Biochemist: The target is a putative dehydrogenase from Nocardia: MRAQPTALEWVDWDGCAVDSELAMVRRLGRRLGYVVVSPPEESRLGPVELVRVLDVDAVIVPSPGHLHALTVDLLMHLVDVESV

The starting minibinder is: MTNKEIAEEFLDILSKVEPKSEEAEIKVKHLTRQLRFFAKNINNNISDELFAVIEARIKEVADEVVEDDELAPQLYGLLPRFHREFVRFRAAQ

Backbone model:
Amino acid sequence: MRAQPTALEWVDWDGCAVDSELAMVRRLGRRLGYVVVSPPEESRLGPVELVRVLDVDAVIVPSPGHLHALTVDLLMHLVDVESV
Amino acid sequence: MTNKEIAEEFLDILSKVEPKSEEAEIKVKHLTRQLRFFAKNINNNISDELFAVIEARIKEVADEVVEDDELAPQLYGLLPRFHREFVRFRAAQ
């Protein structure tokens, strides 16, 4: 039996469109076959640290601009990165 | 030849690379992820900074991983086109 892959959702948590961004990211995650996971409540960790802690297979964002270029580079050593 | 098509050509070349160590395999996999992301998202706000990182990773793989006398020149030969077409794409936006 194969475990279904997981993906970290990463949105602009302090923005005014969090619900809209999460809906888009979750829809993409479902289409790609991921179980989507959220950062733990109260977490202050960035996406690179969260990928390591949560041991996910991917990060999904609403657009490439949600991640700085160096962050994308670091993430891709560890996981796939997908954008809506 | 568009940026997307050039990225896809890099991916084809990379598919033929036979890495000789675990470190080399990681570098090829890392670059493959970057080029796939670029090809999927070229019309969706790819930054100049991310493009520069990808160029650097192509050079790194060509210099450090590829030992094949035919594949390394193919990577190097495409780099000027990749750069030129990205500059043209940005100027047209």

Structural biologist: Every shift in binding here is a computational model's assessment of a predicted structure, with nothing measured.

Biochemist: The first trial changes the binder's H to T at position 30. How does it fare?

Structural biologist: It ranks better. In the binder's second helix, histidine lies against target M76 and H77 and hydrogen-bonds to D73 and H77. Threonine keeps the packing but bonds to the M76 backbone instead, so a smaller residue may fit more comfortably. This becomes the template, the best design so far, on which the next change is made.

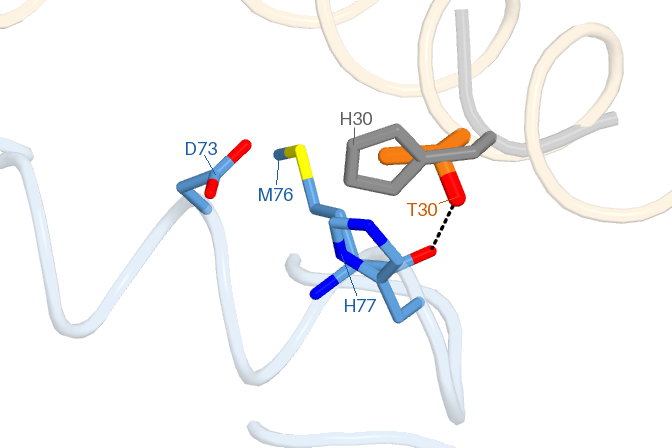
H to T at position 30, with the old side chain gray, the new one orange, and target residues D73, M76 and H77 blue. The close-ups each come from a single predicted structure, whose polar contacts are dashed; the text counts only contacts that most of the models share.

Biochemist: What about N to D at position 45?

Structural biologist: Predicted binding is about the same. This loop asparagine only grazes target P64 and G65, and aspartate just brushes P64, so the added charge probably has little to act on. The template keeps N45.

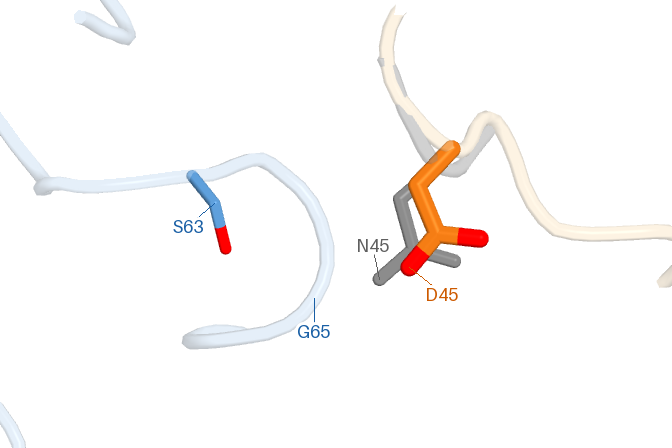
N to D at position 45, with target S63 and G65.

Biochemist: And N to G at position 45?

Structural biologist: That is favored by the calculation, and G45 joins the template. The contacts don't explain why: glycine hardly reaches target P64, binder N44 loses its hydrogen bond to the target's V84 backbone, and binder I46 loses its packing against P64. Glycine's backbone freedom may ease the loop's shape.

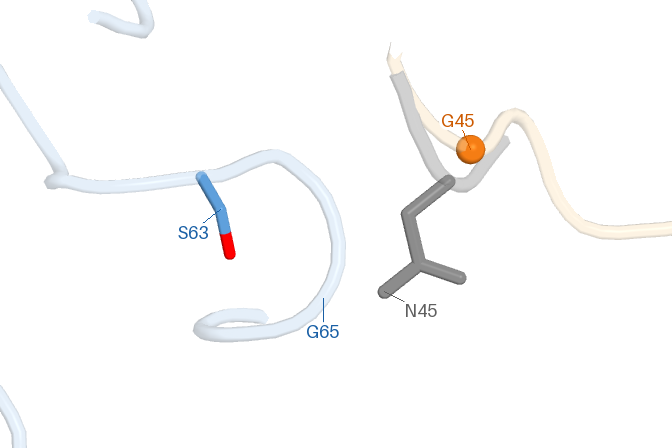
N to G at position 45, with target S63 and G65.

Biochemist: How does N to D at position 41 do?

Structural biologist: It ranks far worse and is dropped. The asparagine, in the second helix, rests against target P64. With aspartate, the binder cannot be placed reliably, so there are no new contacts to read. A charge may be costly beside the nonpolar proline ring.

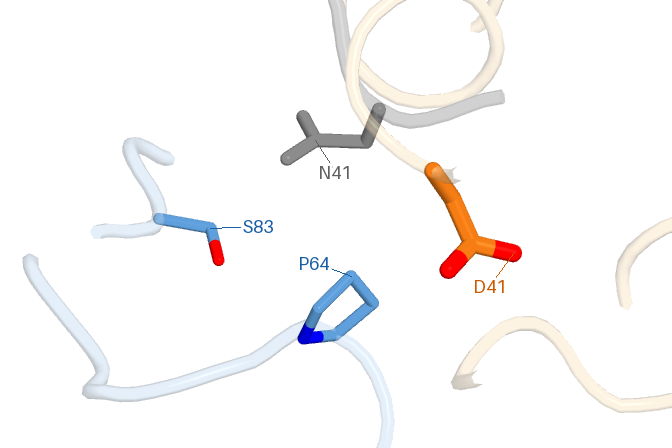
N to D at position 41, with target P64 and S83.

Biochemist: What happens with S to L at position 47?

Structural biologist: It underperforms badly in silico, so S47 stays. This loop serine makes only glancing contact with target A69, and the leucine variant's binding geometry is uncertain. Perhaps the loop cannot accommodate a bulky hydrophobic group, though the contacts don't settle it.

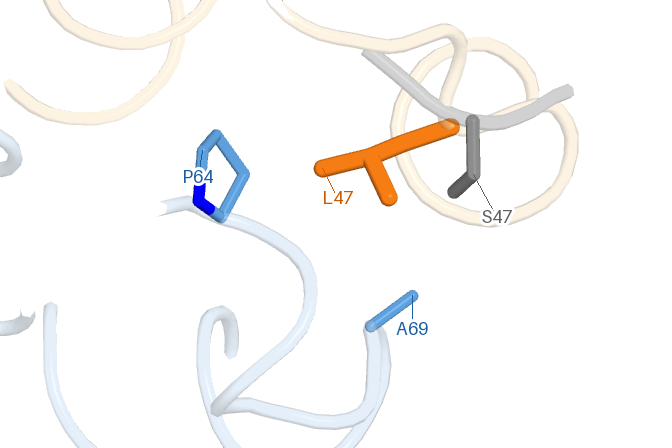
S to L at position 47, with target P64 and A69.

Biochemist: And E to R at position 49?

Structural biologist: That gives a poorer predicted binder. Glutamate, in the third helix, skims target A69, whereas arginine lies against A69 and L70. Binder N44 also gains hydrogen bonds to target S83 and the V84 backbone. These added contacts leave the decline unexplained, and the template keeps E49.

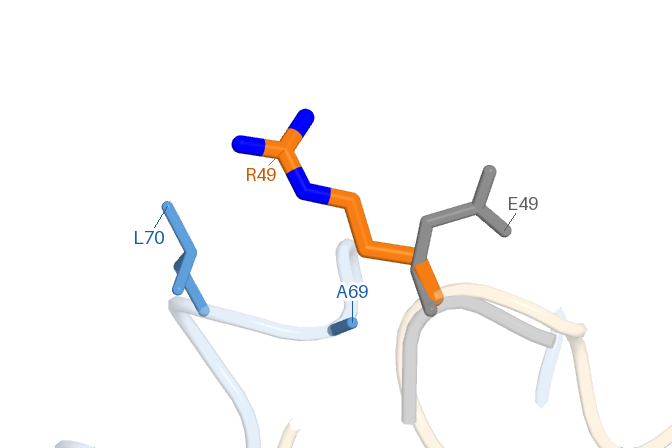
E to R at position 49, with target A69 and L70.

Biochemist: What does R to Y at position 33 do?

Structural biologist: It is strongly disfavored by the calculation. From the second helix, arginine leans on target M76 and V79, hydrogen-bonds to both backbones and forms a salt bridge with D80. The tyrosine variant yields no trustworthy arrangement, plausibly because a neutral ring cannot replace arginine's charge and multiple hydrogen-bond donors. R33 stays.

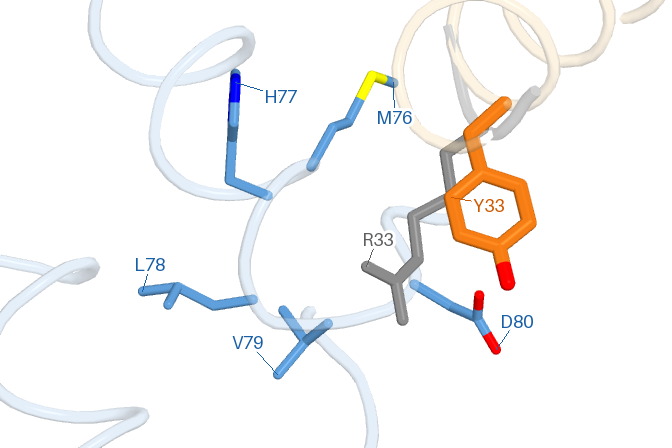
R to Y at position 33, with target M76, H77, L78, V79 and D80.

Biochemist: How about N to D at position 44?

Structural biologist: The modelled interaction gets weaker, so the change is set aside. The loop asparagine sits against target P64, while aspartate scarcely meets it. Their shapes are similar, which points to the charge or the lost amide as the cause.

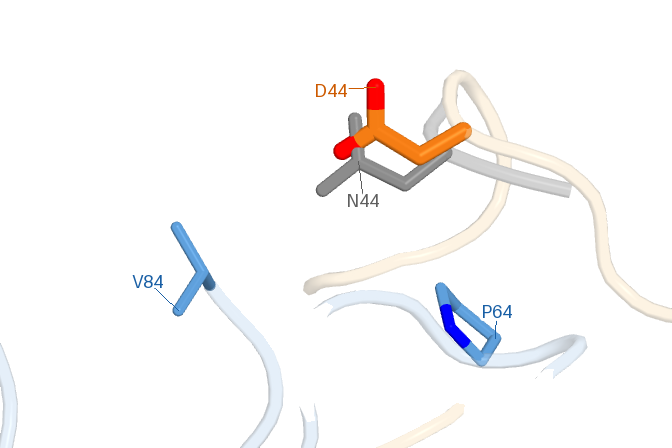
N to D at position 44, with target P64 and V84.

Biochemist: What comes of T to A at position 30?

Structural biologist: It outperforms the template in silico. Alanine gives up threonine's hydrogen bond to the target's M76 backbone but still nestles against M76 and H77, and binder I26 now meets H77 too. A close fit seems to matter more here than a hydrogen bond. A30 is carried forward alongside G45.

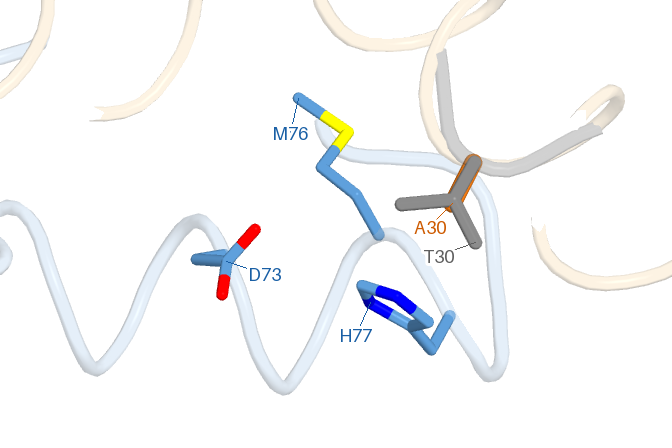
T to A at position 30, with target D73, M76 and H77.

Biochemist: And K to R at position 59?

Structural biologist: The ranking is essentially unchanged. Neither side chain makes lasting contact with the target from this third-helix position, and both are positive, so the interface probably feels little difference. The template retains K59.

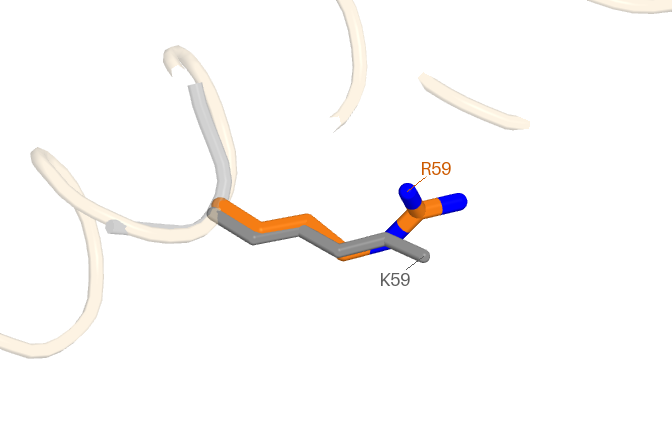
K to R at position 59, with no target residue near enough to be drawn.

Biochemist: Where does N to Y at position 41 land?

Structural biologist: It ranks worse and isn't kept. Tyrosine preserves asparagine's contact with target P64, and adds packing against S83 and a hydrogen bond to its backbone. However, binder A30 loses target M76, and binder F37 loses S83. The large ring may make its own contacts at its neighbors' expense.

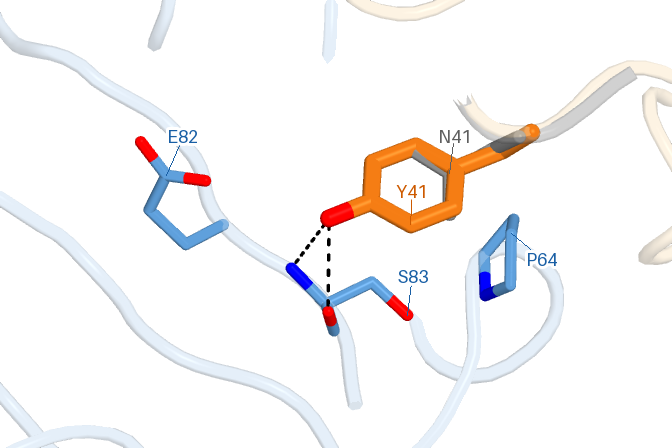
N to Y at position 41, with target P64, E82 and S83.

Biochemist: What about Q to R at position 34?

Structural biologist: The modelled interaction gets much weaker. Glutamine, in the second helix, hydrogen-bonds to target D73 and rests on M76. Arginine still meets M76, forms a salt bridge with D73 and bonds to its backbone, but binder A30 loses its packing against both M76 and H77. The longer side chain may prop the surfaces apart despite the matching charges. Q34 stays.

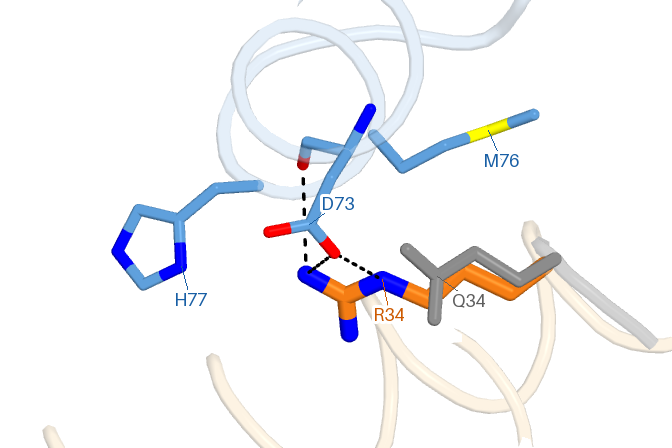
Q to R at position 34, with target D73, M76 and H77.

Biochemist: How does A to S at position 30 compare?

Structural biologist: It ranks about level, and the template keeps alanine. Serine remains against target H77 and adds a hydrogen bond to it, but loses alanine's contact with M76. The two effects may offset each other, consistent with small size being the main preference here.

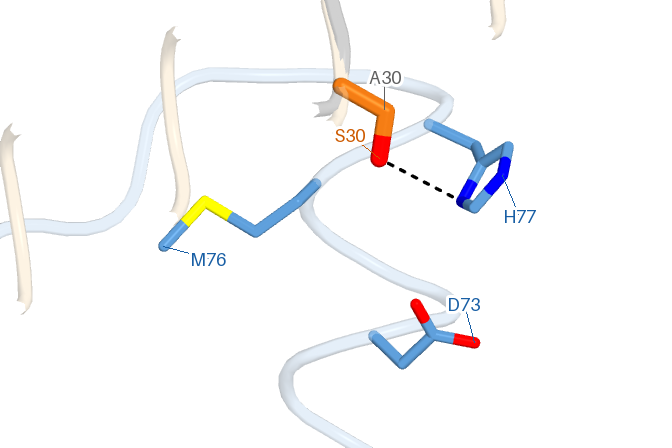
A to S at position 30, with target D73, M76 and H77.

Biochemist: And N to M at position 44?

Structural biologist: That is disfavored by the calculation and left out. Methionine gives up asparagine's packing against target P64 and only brushes V84. Its longer, greasier chain apparently finds no substitute surface.

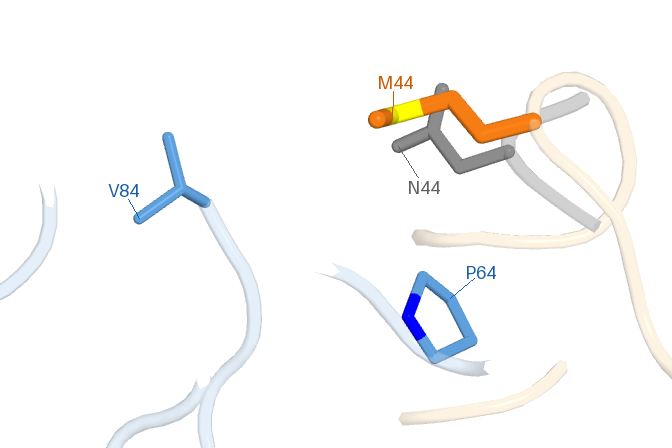
N to M at position 44, with target P64 and V84.

Biochemist: What happens with R to F at position 57?

Structural biologist: The result is a far poorer predicted binder. Arginine reaches from the third helix to form a salt bridge with target D73 and lie against H77. Phenylalanine retains only the H77 contact, which suggests that the charge pairing is the important part. R57 remains.

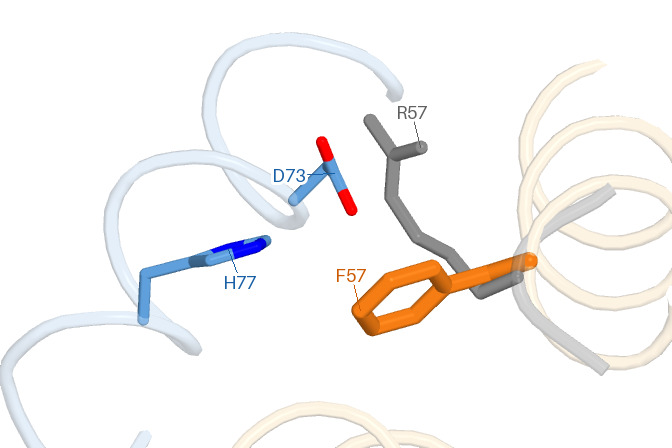
R to F at position 57, with target D73 and H77.

Biochemist: How does N to V at position 44 fare?

Structural biologist: It underperforms in silico, so N44 stays. Valine only grazes target P64, where asparagine sits snugly. Aspartate, methionine and valine all loosen that contact, a plausible shared reason for their lower rankings.

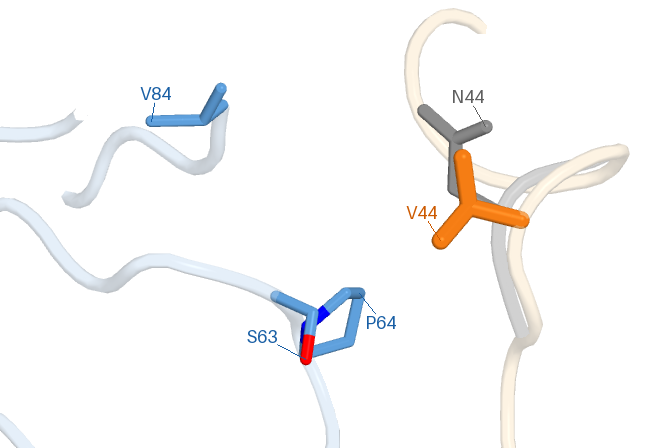
N to V at position 44, with target S63, P64 and V84.

Biochemist: Which design ranks best overall?

Structural biologist: The template carrying H to A at position 30 and N to G at position 45. It ranks far better than the start, and its interface is predicted with confidence. Its sequence is: MTNKEIAEEFLDILSKVEPKSEEAEIKVKALTRQLRFFAKNINNGISDELFAVIEARIKEVADEVVEDDELAPQLYGLLPRFHREFVRFRAAQ

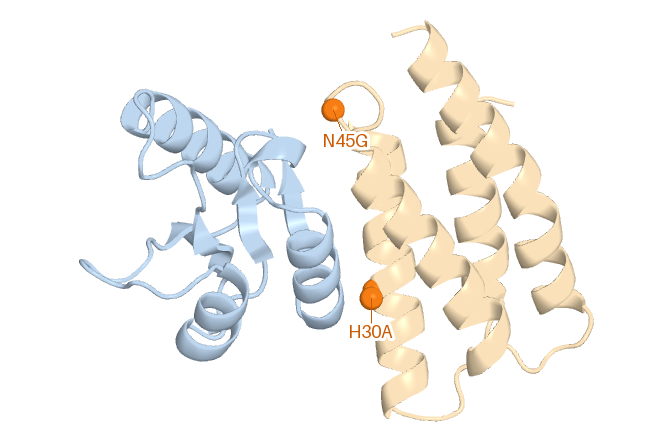
The whole final complex, with the target pale blue, the binder pale orange, and side chains that differ from the start as orange spheres.

Biochemist: So what does this target want from a binder?

Structural biologist: The predictions favor a helix lying close against target M76 and H77, with a small residue, alanine or serine, at binder position 30. Around it, they favor arginines at binder positions 33 and 57, pairing with target D80 and D73 respectively, and glutamine at 34, hydrogen-bonding to D73. Near target P64, they prefer asparagines at binder positions 41 and 44 and glycine at 45.

Other modelled contacts go untested in these trials. Binder F37 sets an aromatic ring against target P64, M76, V81 and S83, and binder K40 pairs with target E82. The binder's nonpolar I26 meets target H77, its L50 meets A69 and V72, and its V53 meets D73.

On the binder, the predictions argue against aromatic replacements for R33 or R57, arginine at 34 or 49, leucine at 47, aspartate or tyrosine at 41, and changes at 44 that loosen its hold on target P64. They appear to favor preserving the close fit along the second helix over adding contacts that disturb it.